Nanobody variants against a bacterial DUF4440 domain-containing protein

Target, a DUF4440 domain-containing protein: MKKAILLAAIAATTACTSLHVPPSNAELKQQVADTERAFAGTMAKRDHQAFVTFLADETIFYSGSKALRGKDTVAAEWKAFYEKPEAPFSWEPDQVEVLDSGTLAHSSGPVRDPQGKVTARFNSVWRLEAPGKWRIVFDKGERVCDCKKQ

Starting nanobody, numbered sequentially along the chain: EVQLVESGGGLVQPGGSLRLSCAASGRTDSINTMAWYRQAPGKGRELVAGINIYSVTYYADSVKGRFTISRDNAKNTLYLQMNSLRPEDTAVYYCAAATEYVFAPSLVTEEDYDYWGQGTLVTVSS

Backbone model:
């Protein structure tokens, strides 16, 4: 009595090969370095609208001991730096670290005036908001100083 | 230690012009923001204009369009060009410098400034 039938084709399971493999910590570091370079590129290109796209909604940008809170406030205050045809400063990352969780990163590097003199270091904290999409949640600059005298 | 020395004050008629200078010396590589403040007799000291190391400027509403702040970072000198002077501009003008890295124009306040000059008197009268 009665037999059946047929190996069901399991072709549907092969369609799931597009599932992502989690990026390594090294791959995430590279994503953040590239994100920071693109962020700095907005200043070089005088592109304030692009600058705003890198901001997390709840971002905090320090100005010394004071804080600008929220994307709209930061965007409004930073508009002044984009108004003239020459960029008032530039930056590039020289340090990047990503938490083992892969959810937060810190980047830092020199800030230069238009003559190329290092005037400060930036510090950015990036949050992973979607695969390959990082938004800045904290920014704080620090002066490059001769701190040997009071 | 930073020292600030103002010059260029004096007596001028209404509608006239003056240019103030402030020479900075000492540890000038530590300076971030510079500003001009003024104090009229019997009044508190008020901001006139500020400028950061990136040449982003800020002006009090009362001087916009009449006064121009600038700085020469190579000479460590701050300037204030004052045009269309009014009797209300009569005050002692002070140069100020801050070492804190406050680059957002709206957040720079009088308490941010670590170094002050002695002041130069500007008198506008007919």
């Amino acid at each position: 009595m009665k037999k059946a039938i047929l190996l069901a084709a399991i072709a549907a399971t092969t369609a799931c090969t597009s599932l992502h493999v989690p990026p390594s910590n090294a791959e995430l570091k590279q994503q953040v370095a590239d994100t920071e370079r693109a962020f700095a590129g907005t200043m070089a290109k005088r592109d304030h609208q692009a600058f705003v796209t890198f901001l997390a909604d709840e971002t905090i940008f320090y100005s010394g001991s004071k804080a600008l809170r929220g994307k709209d406030t930061v965007a409004a205050e930073w508009k002044a730096f984009y108004e003239k045809p020459e960029a008032p400063f530039s930056w590039e990352p020289d340090q990047v670290e990503v938490l083992d969780s892969g959810t937060l990163a810190h980047s830092s590097g020199p800030v230069r005036d238009p003559q190329g003199k290092v005037t400060a270091r930036f510090n950015s904290v990036w949050r992973l908001e979607a695969p390959g999409k990082w938004r800045i949640v904290f920014d704080k600059g620090e002066r490059v100083c001769d701190c040997k005298k009071q | 230690e930073v020292q600030l020395v103002e010059s260029g004050g004096g007596l001028v008629q209404p509608g006239g012009s003056l240019r103030l200078s402030c020479a900075a010396s000492g540890r000038t590589d530590s300076i971030n923001t510079m500003a001009w403040y003024r104090q009229a007799p019997g009044k508190g000291r008020e901001l006139v204009a500020g400028i950061n190391i990136y040449s982003v400027t800020y002006y009090a509403d009362s001087v916009k369009g009449r006064f121009t702040i600038s700085r020469d970072n190579a000479k460590n000198t701050l300037y204030l060009q004052m045009n269309s002077l009014r009797p209300e501009d009569t005050a002692v003008y002070y140069c100020a410098a801050a070492t804190e890295y406050v680059f957002a124009p709206s957040l720079v306040t009088e308490e941010d400034y670590d170094y002050w000059g002695q002041g130069t008197l500007v008198t506008v009268s007919s």

Every structure and outcome here is a computed prediction, and none has been measured.

Q: How does Val102→Phe, in the binder's CDR3, compare with the starting design?

A: It scores far above the start and becomes the current lead. Valine rests against target Ser63, whereas the phenyl ring lies on Gly64 and Lys66. A flat ring plausibly suits the exposed glycine backbone and the lysine's hydrocarbon stem. Elsewhere, binder Tyr54, Glu100 and Phe103 gain packing against target Val111, Ser65 and Phe89, respectively.

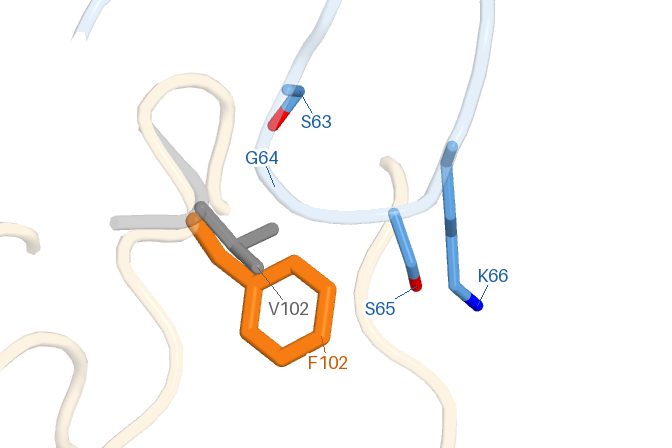
Val102→Phe beside target Ser63, Gly64 and Lys66, with the old side chain gray, the new one orange and the target's residues blue. The close-ups each come from a single predicted structure, whose polar contacts are dashed; the text follows the consensus of the predictions, so the two can differ.

Q: What does Ser30→Asp do in CDR1?

A: Predicted affinity is essentially unchanged, and the current lead stays. Neither side chain keeps a lasting contact with the target, which probably explains why the added charge matters so little.

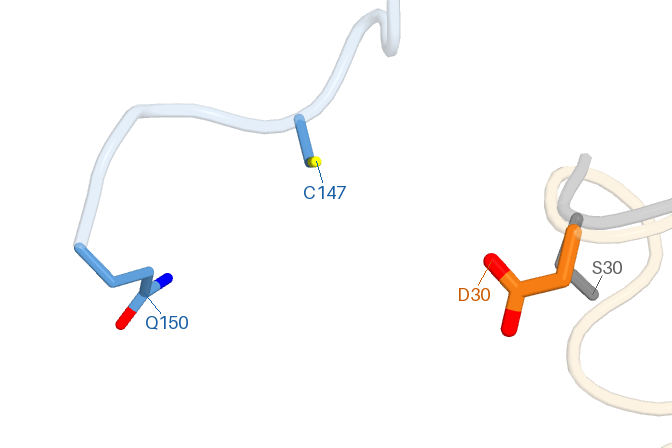
Ser30→Asp, shown with target Cys147 and Gln150.

Q: How does Tyr54→Asn fare in CDR2?

A: This candidate is a much poorer predicted binder and is dropped. The tyrosine lies against target Pro88, Phe89, Val111 and Thr119, and hydrogen-bonds to Thr119. Asparagine is probably too short and polar to cover this largely nonpolar patch, but the candidate cannot be placed reliably on the target, so its contacts are unknown.

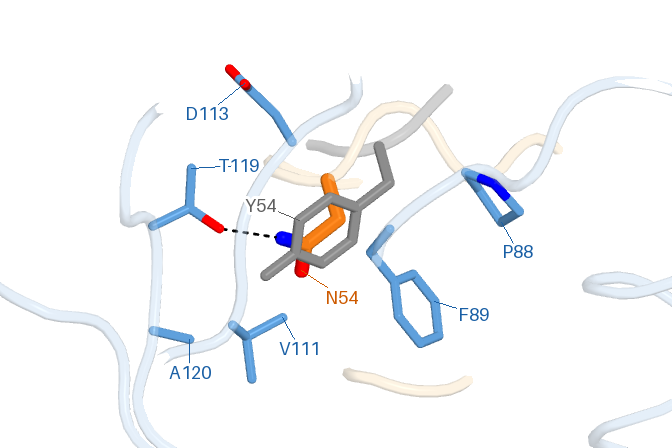
Tyr54→Asn with target Pro88, Phe89, Val111 and Thr119.

Q: What follows from Arg27→Tyr + Asp29→Ile + Tyr54→Asp, across CDR1 and CDR2?

A: Predicted affinity falls sharply, so none is kept. Binder Arg27 only grazes the target's C-terminal tail, and Asp29 makes a backbone hydrogen bond to target Arg143; neither replacement holds a stable contact. Asp54 merely brushes target Thr119, and binder Val56, Glu100 and Tyr101 each lose some packing. Removing the Tyr54 ring is a likely cause, given the previous candidate, though the CDR1 mutations may contribute.

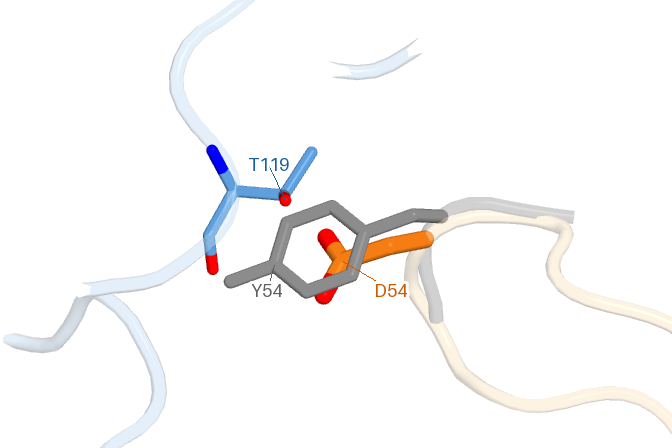
Tyr54→Asp near target Thr119, with the old binder laid onto the new pose.

Q: What is the effect of Asp29→Phe + Leu107→Val, in CDR1 and CDR3?

A: The pair is predicted to strengthen binding, and both mutations join the current lead. Phe29 trades the backbone hydrogen bond to target Arg143 for nonpolar contact with Cys145. The shorter Val107 sits against target Lys66, giving up leucine's backbone hydrogen bond to that residue and its contact with Leu68. Binder Tyr54 and Phe102 also lose their packing on target Val111 and Gly64, respectively. The new contacts may outweigh these losses, but neither mutation can be credited alone.

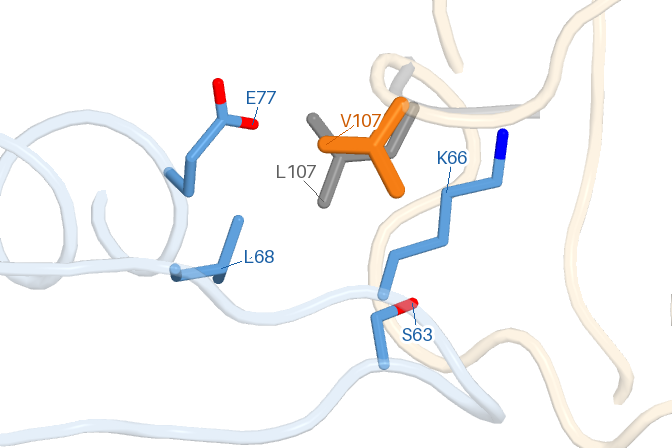
Leu107→Val among target Ser63, Lys66, Leu68 and Glu77.

Q: How does the calculation treat Phe103→Trp in CDR3?

A: It is disfavored, and Phe103 stays. Phenylalanine nestles against target Ser63 and the aromatic cluster of Trp78, Phe81 and Phe89. Tryptophan keeps the backbone hydrogen bond to Ser63, adds a bond to the target's Tyr62 backbone and reaches Phe61, Leu68 and Glu77. However, it leaves Phe89, and binder Ile53 leaves target Arg143. The contacts do not clearly explain the result: a wider footprint need not be a better fit.

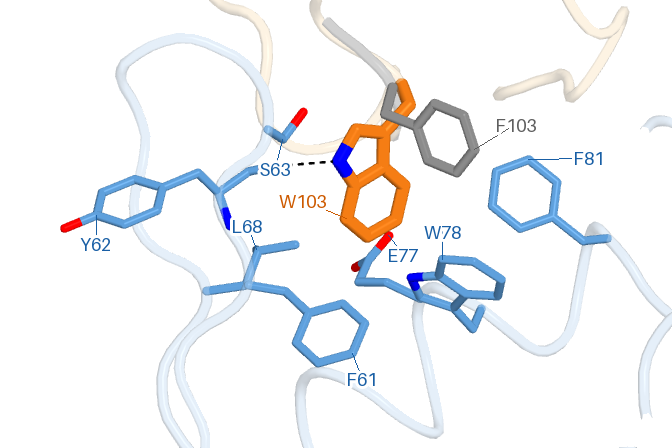
Phe103→Trp with target Phe61, Tyr62, Ser63, Trp78 and Phe81.

Q: What happens with Tyr54→Gln + Thr109→Gln + Asp112→Glu, in CDR2 and CDR3?

A: The candidate scores far below the current lead and is set aside. The binder shifts position, and Gln54 meets target Asp34, bonding to its backbone, in place of tyrosine's contacts with Phe89 and Thr119. Glu112 keeps the negative charge but loses the salt bridge to target Lys66, and Gln109 loses threonine's faint contact with that lysine. Binder Asn32 and Ile53 also come away from target Arg143. With several anchors gone together, the cause cannot be narrowed to one.

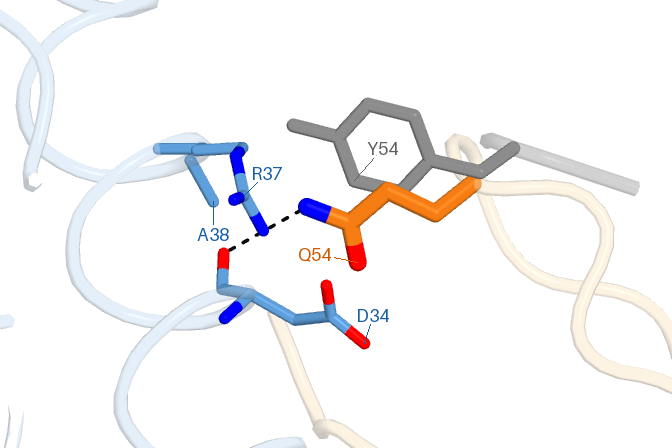
Tyr54→Gln with target Asp34, Arg37 and Ala38, the old binder overlaid on the new pose.

Q: Where does Ile53→Trp + Phe102→Tyr, in CDR2 and CDR3, stand against the current lead?

A: It is strongly disfavored by the calculation and goes no further. Trp53 keeps isoleucine's contact with target Arg143 and adds Thr119, while Tyr102 keeps target Lys66 and adds Ser63 and Gly64. These contacts do not account for the drop. Extra bulk at 53 or a poorly accommodated hydroxyl at 102 could be responsible.

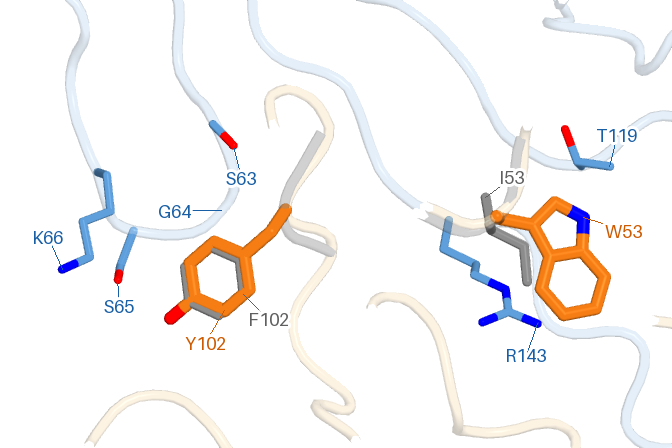
Ile53→Trp + Phe102→Tyr with target Ser63, Gly64, Lys66, Thr119 and Arg143.

Q: What does Val107→Leu + Asp112→Tyr do in CDR3?

A: It is predicted to weaken binding greatly, so the current lead is unchanged. Leu107 regains its backbone hydrogen bond to target Lys66 and touches Leu68 and Glu77. Tyr112 hydrogen-bonds to target Ser65 and leans on Lys66, but a neutral ring cannot replace aspartate's salt bridge. Binder Asn32 also loses target Arg143, and Val56 loses Ala80. The missing charge pair is a plausible cause, though it is not tested alone.

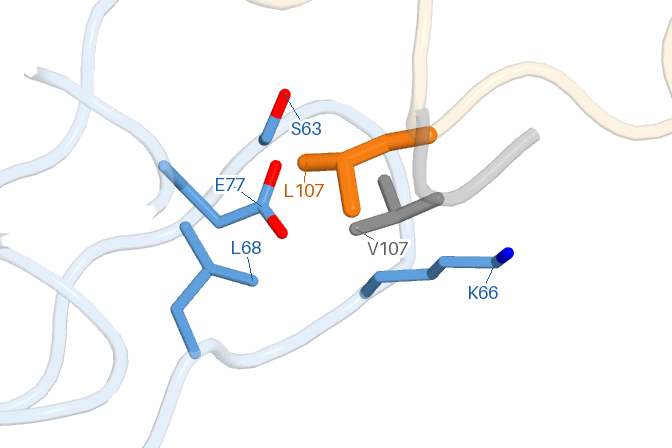
Val107→Leu beside target Ser63, Lys66, Leu68 and Glu77.

Q: How does Ile31→Leu + Tyr101→Asn + Thr109→Tyr, in CDR1 and CDR3, compare?

A: Predicted affinity falls steeply, and all three are discarded. Binder Tyr101 lies across target strand residues Ala120, Gly141, Glu142 and Arg143. Asparagine retains the main-chain hydrogen bond with target Gly64 but covers only Arg143. Leu31 loses isoleucine's backbone bond to that arginine, and binder Asn32 and Ile53 let go of it too, although Thr99 gains a backbone bond there. Position 109 still only skims target Lys66. Thinner coverage around Arg143 may underlie the loss.

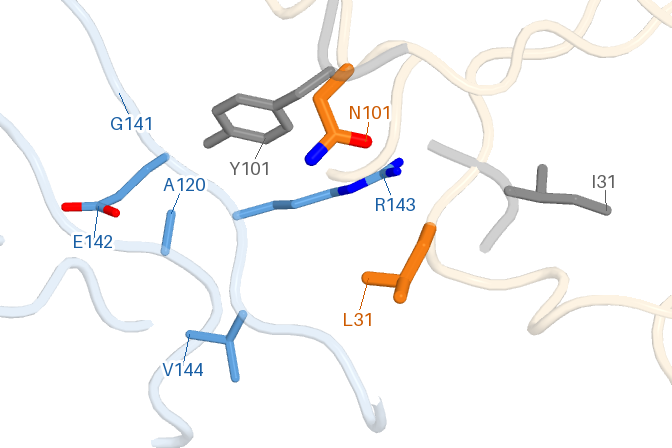
Ile31→Leu + Tyr101→Asn with target Ala120 and Gly141 through Val144.

Q: What comes of Ser55→Gly + Phe102→Leu + Phe103→Leu, in CDR2 and CDR3?

A: The result is a poorer predicted binder, which is not kept. Position 55 hardly reaches target Lys84 either way. Leu102 loses the ring's contact with target Lys66 and only brushes Ser63 and Gly64. Leu103 keeps its backbone bond to Ser63 but, within the target's aromatic cluster, touches only Phe81. Shrinking both neighboring side chains probably leaves this surface underfilled.

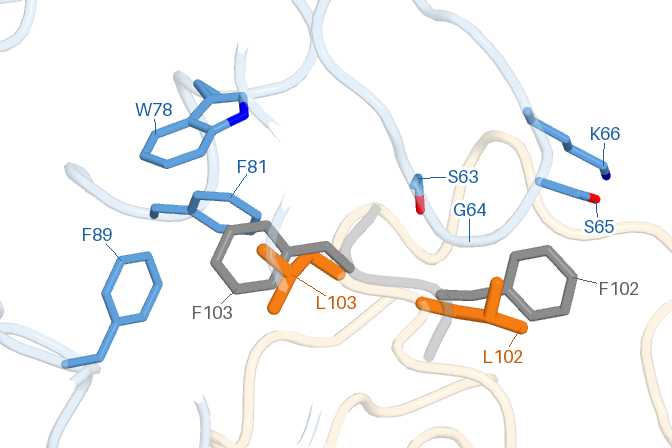
Phe102→Leu + Phe103→Leu with target Ser63 through Lys66, Trp78, Phe81 and Phe89.

Q: How does the CDR3 combination Tyr101→Met + Phe103→Leu + Val107→Tyr fare?

A: It scores far below the current lead, which stays in place. Met101 loses both the main-chain bond with target Gly64 and tyrosine's packing across the strands. Leu103 holds target Ser63, Trp78 and Phe81 but not Phe89. Tyr107 makes a backbone bond to target Lys66 and reaches Leu68, Thr73 and Glu77, which binder Ala104 now touches as well. The losses center on position 101, making it the likeliest cause without proving it.

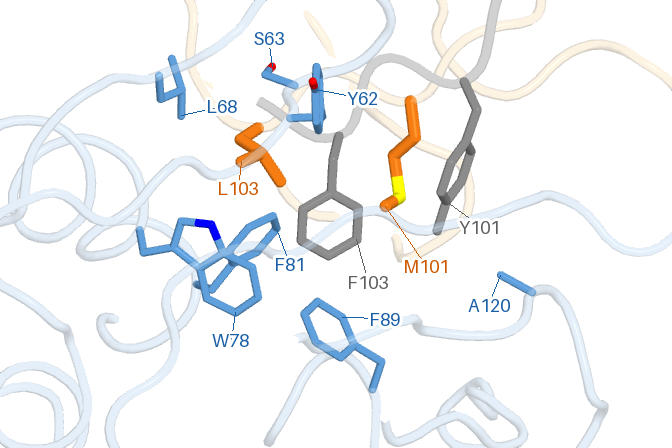
Tyr101→Met + Phe103→Leu with target Ser63, Trp78, Phe81, Phe89 and Ala120.

Q: What is the effect of Ser55→Asn + Ala104→Ser, in CDR2 and CDR3?

A: The candidate scores about level with the current lead and is not adopted. Asn55, like serine, stays at the fringe of target Lys84. Ser104 keeps the backbone bond to target Ser63 and adds a hydrogen bond to Glu77, while binder Phe102 regains target Gly64. The new bond may only repay the cost of taking its polar partners out of water.

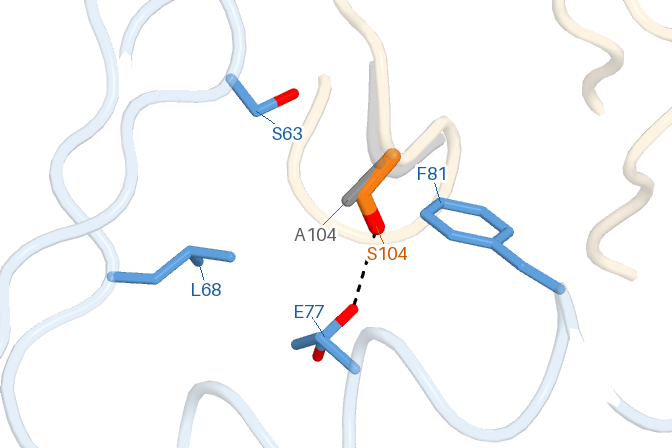
Ala104→Ser among target Ser63, Leu68, Glu77 and Phe81.

Q: What does Phe29→Ser + Tyr101→Trp do, in CDR1 and CDR3?

A: The calculation heavily disfavors it, and neither mutation is retained. Ser29 gives up target Cys145 for a backbone bond to Arg143, while binder Ile53 loses contact with that arginine. Trp101 keeps all of tyrosine's partners, so the contacts explain little of so large a drop. The bigger ring may fit less comfortably, or the loss of Phe29 may matter.

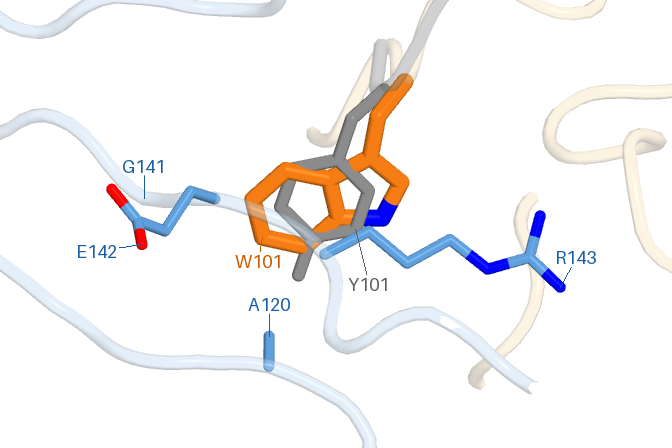
Tyr101→Trp against target Ala120, Gly141, Glu142 and Arg143.

Q: How does Phe102→His, in CDR3, affect the prediction?

A: Predicted affinity falls, so Phe102 remains. Histidine leaves target Lys66 to rest on Ser63 and hydrogen-bond to its backbone. At target Arg143, binder Asn32 loses its hydrogen bond and Ile53 its packing, though Ser30 gains a backbone bond; Tyr54 also picks up target Asp113. As with valine and leucine here, the poorer outcome accompanies a missing Lys66 contact, suggesting that the phenyl ring's packing is valuable.

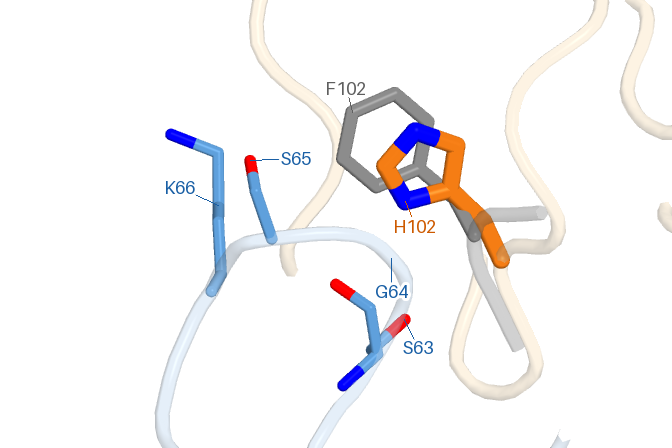
Phe102→His beside target Ser63, Gly64, Ser65 and Lys66.

Q: What happens with Tyr58→Asn + Phe103→Leu + Ala104→Val, in CDR2 and CDR3?

A: Predicted affinity rises, and this candidate becomes the current lead. Position 58 has no persistent target contact before or after. Leu103 reaches target Trp78, Phe81 and Phe89, while Val104 adds packing against Ser63, Leu68, Glu77 and Phe81 that alanine lacks. Both keep their backbone bonds to Ser63. Binder Phe102 gains target Ser63 and Gly64, and Tyr54 gains Asp113. A larger residue at 104 may complement a smaller one at 103, but no candidate isolates any of the three mutations.

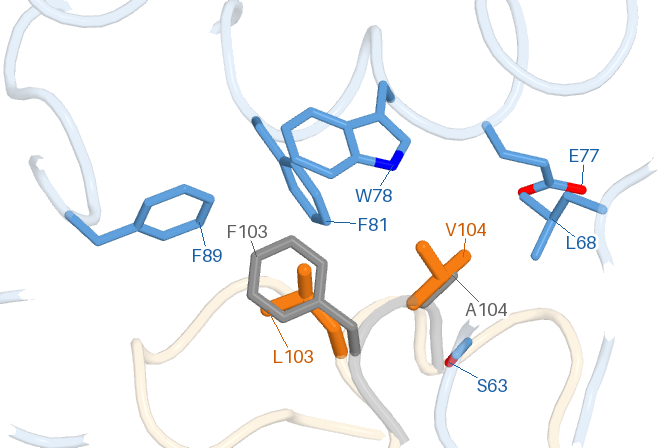
Phe103→Leu + Ala104→Val with target Ser63, Leu68, Glu77, Trp78, Phe81 and Phe89.

Q: How does Tyr101→Val fare in CDR3?

A: It is predicted to weaken binding severely, so Tyr101 stays. Valine preserves the main-chain bond with target Gly64 and the contact with Arg143, but loses Ala120, Gly141 and Glu142. Binder Val56 also loses target Ala80. This single mutation suggests that the backbone bond is not enough, and that tyrosine's reach across the strands matters.

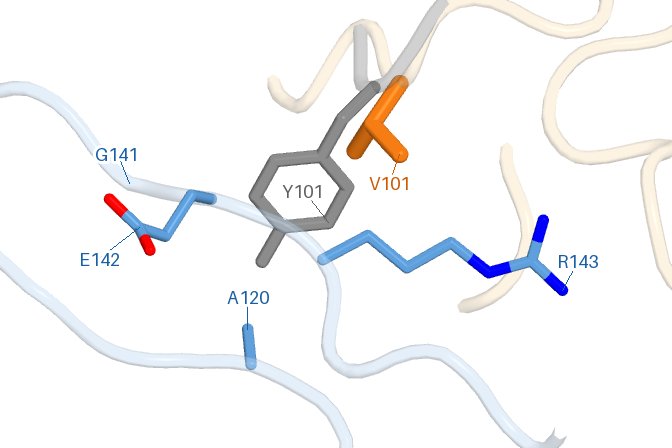
Tyr101→Val with target Ala120, Gly141, Glu142 and Arg143.

The best design overall carries Asp29→Phe + Tyr58→Asn + Val102→Phe + Phe103→Leu + Ala104→Val + Leu107→Val. It scores far above the start, and its interface is predicted with confidence.

Its sequence: EVQLVESGGGLVQPGGSLRLSCAASGRTFSINTMAWYRQAPGKGRELVAGINIYSVTNYADSVKGRFTISRDNAKNTLYLQMNSLRPEDTAVYYCAAATEYFLVPSVVTEEDYDYWGQGTLVTVSS

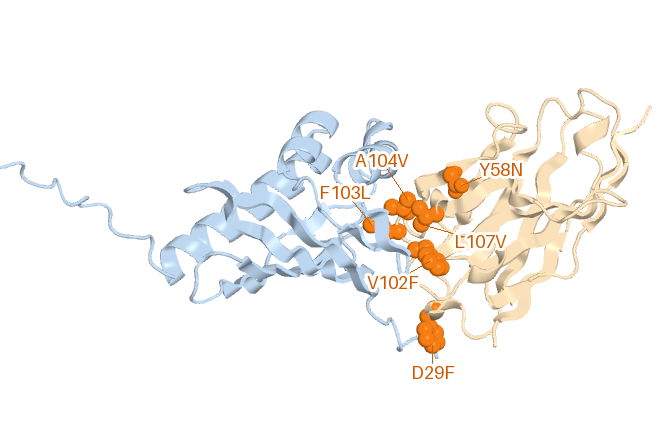
The final complex, with the target pale blue, the binder pale orange and side chains that differ from the start as orange spheres.

The predictions favor a CDR3 hydrogen-bonded along target Ser63 to Ser65, through binder Glu100 and the backbone of positions 101, 103 and 104. On that frame they favor Tyr101 across the target's strands, Phe102 against target Lys66, and medium-sized nonpolar residues, Leu103 with Val104, in and beside the aromatic cluster. Binder Val107 and the negatively charged Asp112 also engage Lys66, while Ser106 bonds to target Glu77.

In the other loops, they favor Tyr54 over target Phe89 and Thr119, with the small nonpolar Val56 against target Ala80, Phe81 and Pro88. The best design also holds target Arg143 with Asn32 and Ile53, and Cys145 with Phe29. The substitutions tried at binder position 30, and at 55 alongside Ser104, make little difference.

The predictions disfavor smaller replacements for Tyr54 or Tyr101, histidine at 102, tryptophan at 103, and the combinations that break the Asp112 salt bridge or put tryptophan at 53 or 101. Extra bulk or an extra hydrogen bond does not by itself raise predicted affinity.